# Editing a minibinder against acid sugar phosphatase

The target is acid sugar phosphatase from Lactobacillales.

Target sequence: MQNFQIDVTEDHIYTSAMAALDYLNELNIGKKVLVVGEASLKEEVQSAGFEMVDEDPDFVLQALDRGVTYQQLETACLAIQKGAKFVATNPDTNLPTERGFIPGAGALTAFLKACTQKEPLIIGKPYPTIMAGAIKRMQLEKEDVIMVGDNYNTDILAGVHYGVDTLMVLTGFSQLVDIEGKDEQPTYIINDLSEWEV

Starting binder sequence: ESERYRKFAEALKAAFRAMGFVIPDDDDEFDELVEEIVEAFDELEEEEEEEDDDDDVVIIIAFEFDGKKFELLVLFDGDGDFMFLLKILR

Folding the sequences together gives this model.
């Protein structure tokens, strides 16, 4: 019998919402948050000690909100224009359902970007903020770490910018042509899962 | 197993090799490790299938292999793409 001692700790899950709140706390520029999001996110925001407001927030925190109204988006847009820090939890523009693809959090982000001309900080795969937050919560050192993925612009660049060894697999999204001429390169490249190439 | 888990298994093997471990191509022990990791991931993912599943999630799994302790931080998306971080614990 194999015994790998698989252990799932109390903190075995780290979400985009948790990463966003950790990010807001690190900035330490204020406690007032305008939330575009559903009840579970709003509860997390309050539990983290932030004050939810509709006027003069320090941050606009935007996630998926399937019940969102035009007025709520208008309020968020105005807050961002007035200088609130724009933070989004998930880049995905689509959410699959049995009825087809419906708008994801990223579709609402696109709405706010279009009317503000402001880019959010996006927290979620594959941006470095969610993985960096998880690493920090786990108190991981950069030594003896390898970050692995099949997408250069997201997975590999996240590891490069974090400063750890990276391994790009060619069996998925990115190919060698996608990294030709780039200044930032993976530490390792695996082709057909049999050989190392750097 | 699904294609994303097969690609994950192959990528994990490559990560172990990059860290200096000898993993033969047809290693039964490694295959069993991957099966247990995937099973743990599936169980955690089912627990997250409540009403709000719109968040990206990093799953954190600790395990032992070849006399060493590891932590694995893994993220899957809906298109079969993945990202993970493998750490050897001292």

All structures and binding effects described here are computed, and none has been measured.

## The binder's helices and nearby strands

Q: How does the E29F, M83R mutant bind compared with the starting design?

A: It is predicted to bind far more weakly. Originally, binder Glu29 in helix 2 rests against target Phe4, and binder Met83 in strand 3 meets target Met131, Met147 and Asp155. Arginine may suit those methionines poorly, but the mutant cannot be placed reliably, so the cause is uncertain. The starting design remains the current lead.

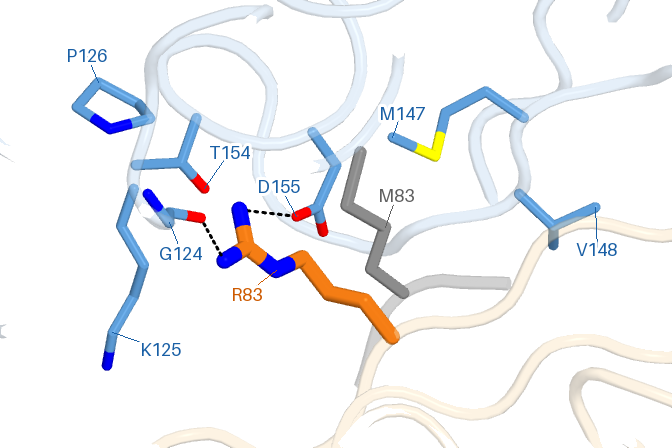
Binder edit M83R, old side chain gray and new orange, with target residues including Met147 and Asp155 in blue. In every panel, a dashed line is a polar contact in that particular model; the text counts only contacts that most of the models share.

Q: Is the binder worse after A18L and E29K?

A: No, predicted binding is about the same. In helix 1, binder Leu18 keeps alanine's contacts with target Tyr188 and Trp196 and also reaches Ile146 and Leu167. Binder residue 29 still meets target Phe4 despite its reversed charge. The added hydrophobic contact brings no net gain, and neither edit is kept.

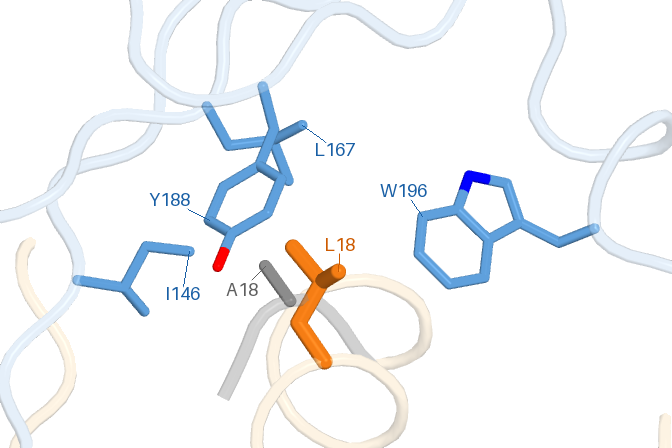
Binder edit A18L with target Ile146, Leu167, Tyr188 and Trp196.

Q: How do D56H and F82I affect the binder?

A: The mutant is expected to roughly match the current lead. In the loop before strand 1, binder His56 keeps the backbone bond to target Ser16 and replaces a like-charge encounter with target Asp92 with a hydrogen bond. In strand 3, binder Ile82 gains a backbone bond to target Asp150, which phenylalanine only grazed. These favorable-looking contacts do not explain the tie, and both edits are dropped.

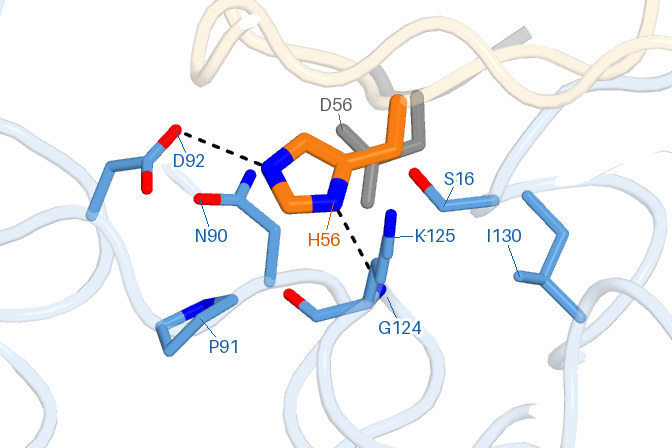
Binder edit D56H with target Ser16, Asn90, Asp92 and Lys125.

Q: Do E10R and I61L weaken the interaction?

A: No, the modelled interaction tightens, and this mutant becomes the current lead. In helix 1, binder Arg10 gives up glutamate's contact with target Leu193 and finds no lasting partner. Binder residue 61 in strand 1 only brushes the target near Asp7, before and after. The contacts leave this gain unexplained.

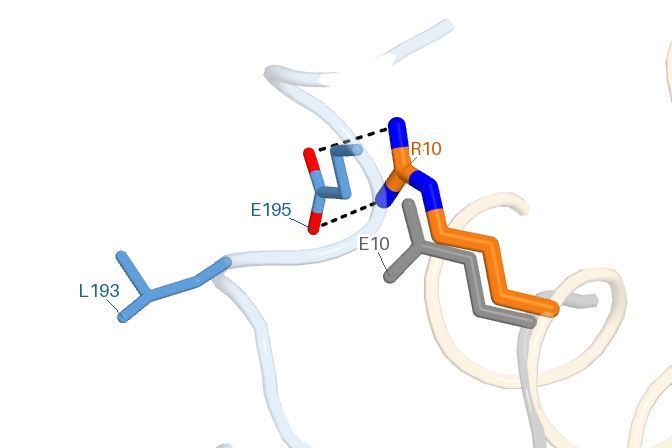
Binder edit E10R with target Leu193 and Glu195.

## The target's N-terminal stretch and the binder's acidic loop

Q: Do L33K, E48S, F65L and D77E give better affinity than the current lead has?

A: No, predicted affinity is far poorer, and the edits are discarded. In the current lead, Leu33 (helix 2) and Phe65 (strand 1) lie against target Phe4, binder Asp77 (strand 2) forms a salt bridge with target Lys125, and binder Glu48 (helix 2) skims target Ile13. Disrupting the hydrophobic cover of Phe4 is a plausible cause, but no dependable bound structure emerges to check it.

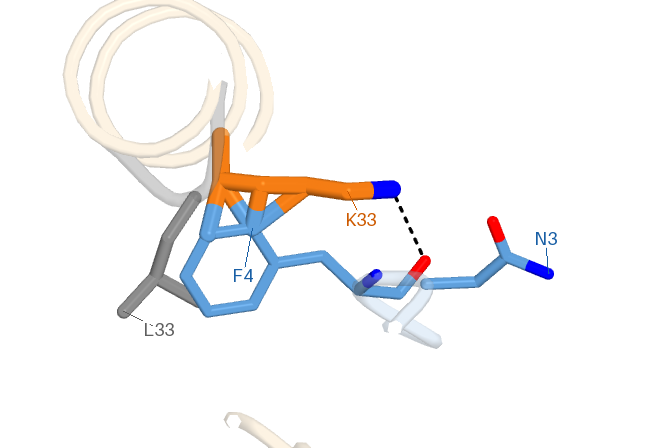
Binder edit L33K with target Asn3 and Phe4.

Q: Do M19I, E32K, D54G and F63I reduce affinity?

A: Yes, computed affinity falls sharply, so none is kept. Binder Met19 in helix 1 lay along target Asp144, Val145 and Ile146, whereas isoleucine hardly reaches Ile146. Binder Ile63 in strand 1 loosens the contact with target Ile6. In the loop, binder Gly54 keeps its backbone bond to target Asn90 but loses Leu64, while binder Lys32 in helix 2 stays against target Phe4. Several packing losses may add up.

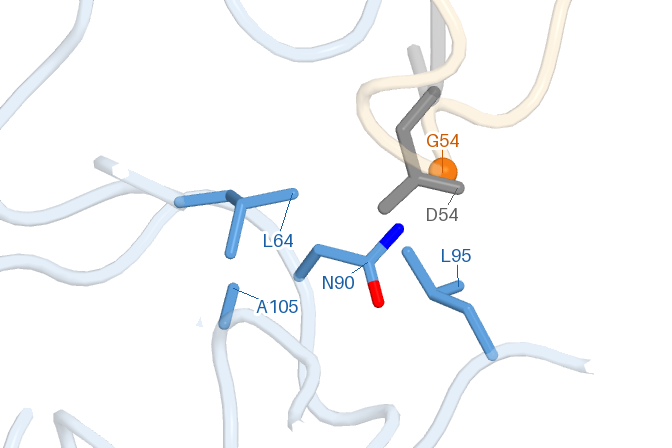
Binder edit D54G with target Leu64, Asn90 and Leu95.

Q: How does the L44M, E64L, D81Y, F84R mutant bind compared with the current lead?

A: It is predicted to bind far more weakly and is set aside. Before editing, binder Leu44 (helix 2) contacts target His12 and Ile13, and binder Glu64 (strand 1) contacts target Phe4 and Gln5. In strand 3, binder Asp81 sits by target Asp150, and binder Phe84 holds target Val148 through both backbone and packing. Arginine may fit poorly beside that valine, but the mutant yields no trustworthy complex, and no edit can be singled out.

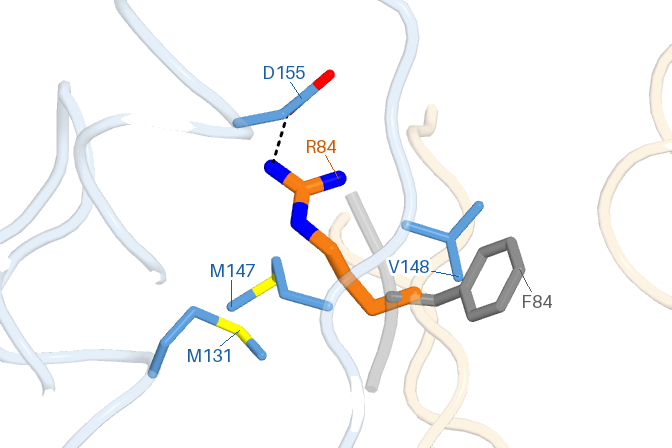
Binder edit F84R with target Met147, Val148 and Asp155.

Q: Is the binder worse after A40E and D56H?

A: Yes, predicted binding is far worse, and the current lead stands. Binder Ala40 in helix 2 had no stable contact, but glutamate presses against target Ile6 and Val8. Binder His56 again hydrogen-bonds to target Asp92. Since D56H was tolerated earlier, the likelier culprit is a charge placed against hydrophobic side chains.

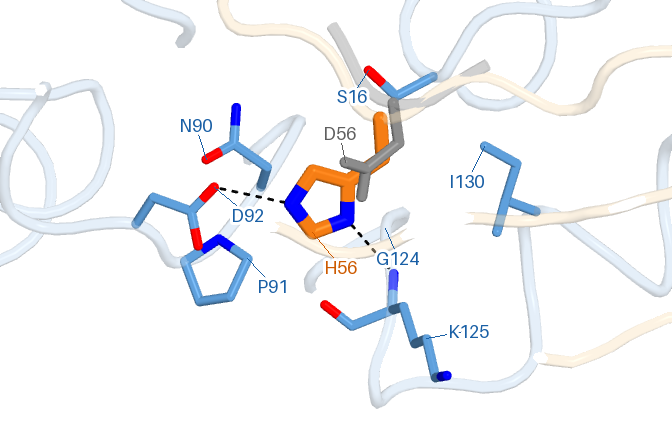
Binder edit D56H with target Ser16, Asp92, Gly124 and Lys125.

Q: How do A11L, A18V, D52H and D56H affect the binder?

A: The mutant is expected to outperform the current lead, and all four edits carry forward. In helix 1, binder Leu11 settles against target Val148, Gly149 and Val169, a patch alanine scarcely reached. Binder Val18 adds target Leu167 and Ile190 to its Tyr188 contact.

In the loop, binder His52 trades a faint contact with target Arg66 for a hydrogen bond to Ser40, and binder His56 bonds to target Asp92 and the Lys125 backbone. Binder Lys7 and Arg10 also gain salt bridges to target Asp150. Fuller hydrophobic packing and new polar bonds may both help, though their shares cannot be separated.

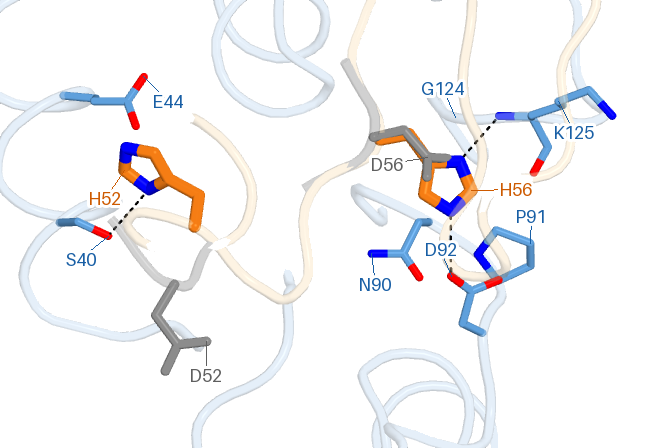
Binder edits D56H and D52H with target Ser40, Glu44, Asp92 and Lys125.

## The paired strands and the patch around target Val148

Q: Do A15M, E29L, E48W and F84R weaken the interaction?

A: Yes, the modelled interaction weakens greatly, and none is retained. Binder Arg84 gains a salt bridge to target Asp155 but loses both the backbone bond and the packing with Val148. In the helices, binder Trp48 shifts from target Thr15 to Ile13, while binder residues 15 and 29 keep their partners. Both mutants containing F84R fare badly, suggesting that the hold on Val148 matters, although neither isolates the edit.

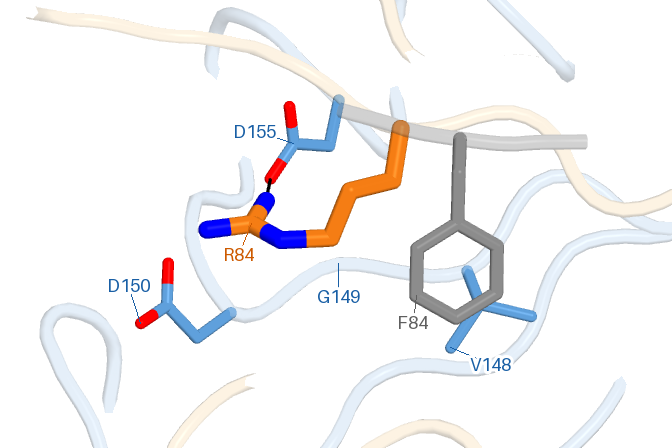
Binder edit F84R with target Val148, Asp150 and Asp155.

Q: Do A62E and E64T give better affinity than the current lead has?

A: No, predicted affinity is about equal, and neither is adopted. In strand 1, binder Glu62 keeps its backbone bond to target Asp7 despite their like charges. Binder Thr64 keeps its backbone bond to target Phe4 and hydrogen-bonds to Gln5. Backbone pairing may matter more here than these side-chain differences.

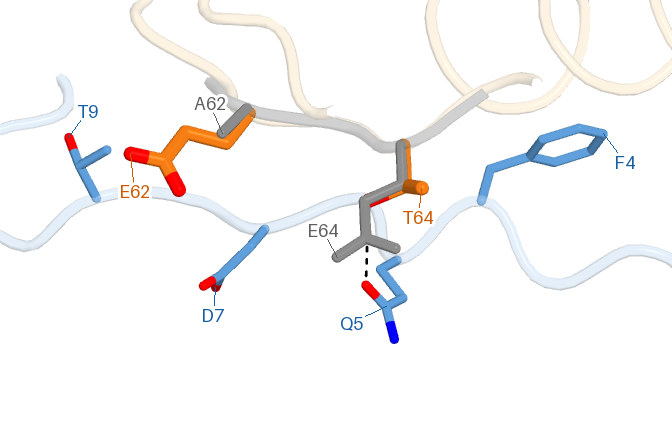
Binder edits A62E and E64T with target Phe4, Gln5 and Asp7.

Q: Do L11I and A62G reduce affinity?

A: Yes, computed affinity drops steeply, and both are rejected. Binder Ile11 still meets target Val148 but loses Gly149 and Val169, perhaps because it branches closer to the backbone than leucine. Binder Gly62 preserves the bond to target Asp7, yet glycine's flexibility can destabilize a strand. Either edit could be responsible.

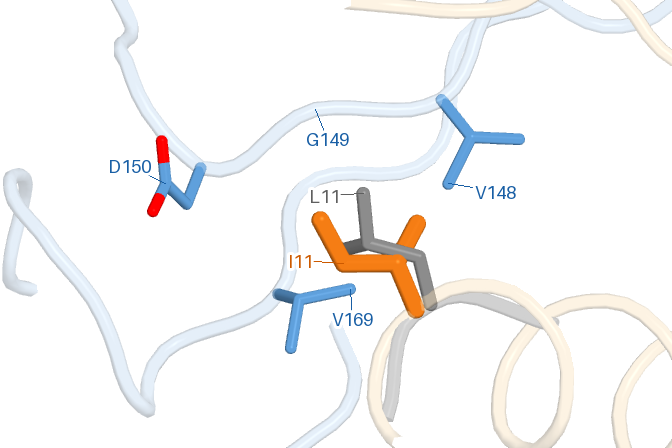
Binder edit L11I with target Val148, Gly149 and Val169.

Q: How does the A14K, L85M mutant bind compared with the current lead?

A: It is predicted to bind more weakly and is not kept. In helix 1, binder Lys14 still contacts target Ile190 and adds salt bridges to Asp192 and Glu197. In strand 3, binder Met85 retains target Met131, Ile135 and Val145 and adds Met147. These gains do not explain the decline, though immobilizing long, flexible side chains may carry a cost.

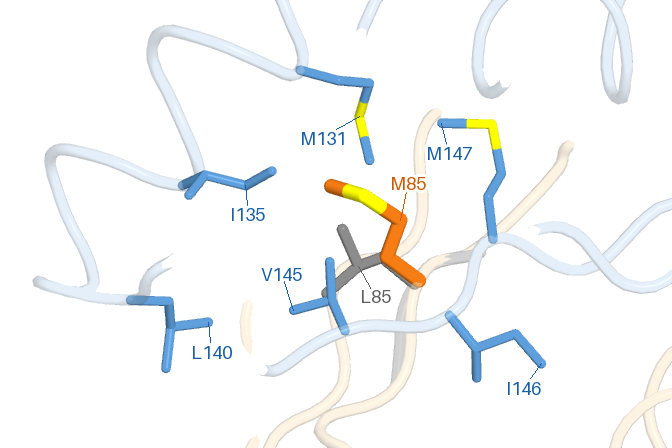
Binder edit L85M with target Met131, Ile135, Val145 and Met147.

Q: Is the binder worse after L75R and L86E?

A: Yes, predicted binding is far worse, so the current lead stays. Binder Leu75 in strand 2 nestled against target Lys125, Ile130 and Met131, contacts that arginine loses. Binder Glu86 in strand 3 loses the backbone bond to target Ile146. Charge probably suits one or both of these largely hydrophobic sites poorly.

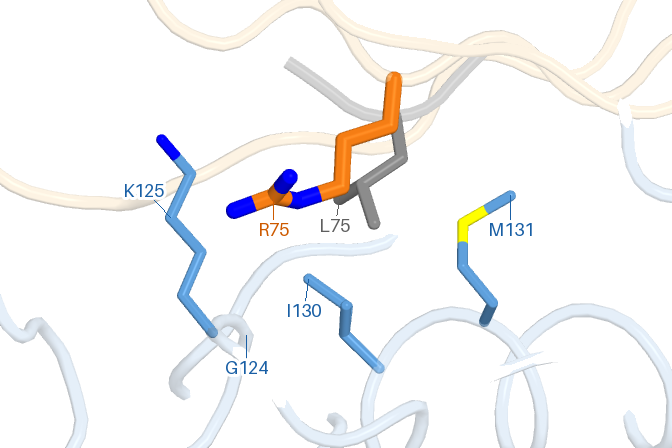
Binder edit L75R with target Lys125, Ile130 and Met131.

Q: How do D25E and E64R affect the binder?

A: The mutant is expected to roughly match the current lead, and neither edit is kept. Binder Arg64 preserves the contacts with target Phe4 and Gln5, again suggesting a tolerant position. Binder loop residue 25, previously without a steady partner, approaches the like-charged target Glu197 with no evident net penalty.

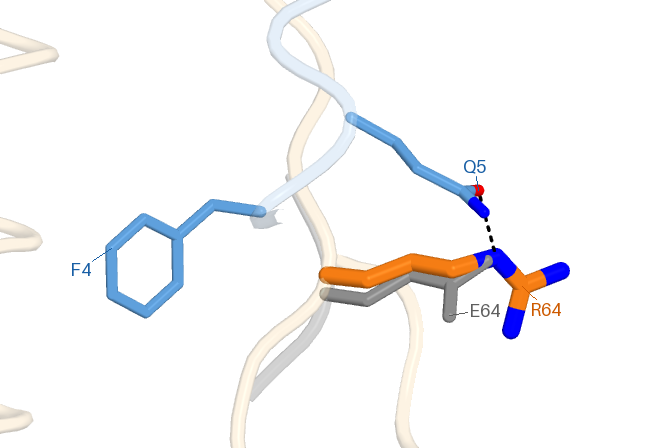
Binder edit E64R with target Phe4 and Gln5.

## The whole interface

The best design carries E10R, A11L, A18V, D52H, D56H and I61L, and is predicted to bind far better than the starting design.

Its sequence: ESERYRKFARLLKAAFRVMGFVIPDDDDEFDELVEEIVEAFDELEEEEEEEHDDDHVVIILAFEFDGKKFELLVLFDGDGDFMFLLKILR

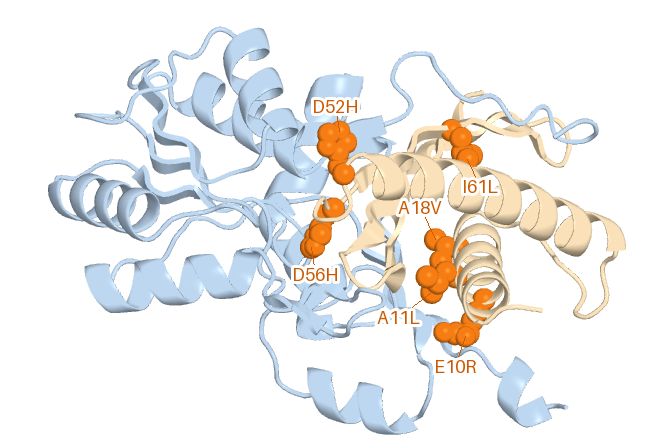
The final complex, with the target pale blue, the binder pale orange and side chains that differ from the start as orange spheres.

The predictions favor a binder that pairs its strands with the target's backbone. Binder residues 58, 60, 62 and 64 bond to target Tyr14, His12, Asp7 and Phe4, and binder residues 84 and 86 bond to target Val148 and Ile146. Binder position 64 accepts glutamate, threonine or arginine.

Around this framework, they favor hydrophobic binder side chains: Leu11 and Phe84 at target Val148, Val18 near target Tyr188, Leu33 and Phe65 at target Phe4, Phe63 at target Ile6, and Leu75 and Leu85 at target Met131. Binder histidines 52 and 56 supply hydrogen bonds to target Ser40 and Asp92.

Because every mutant combines edits, advice on single positions is an inference. The predictions argue against charge at binder positions 33, 40, 75, 84 and 86, against combining isoleucine at 11 with glycine at 62, and against trading backbone pairing and hydrophobic fit for a salt bridge.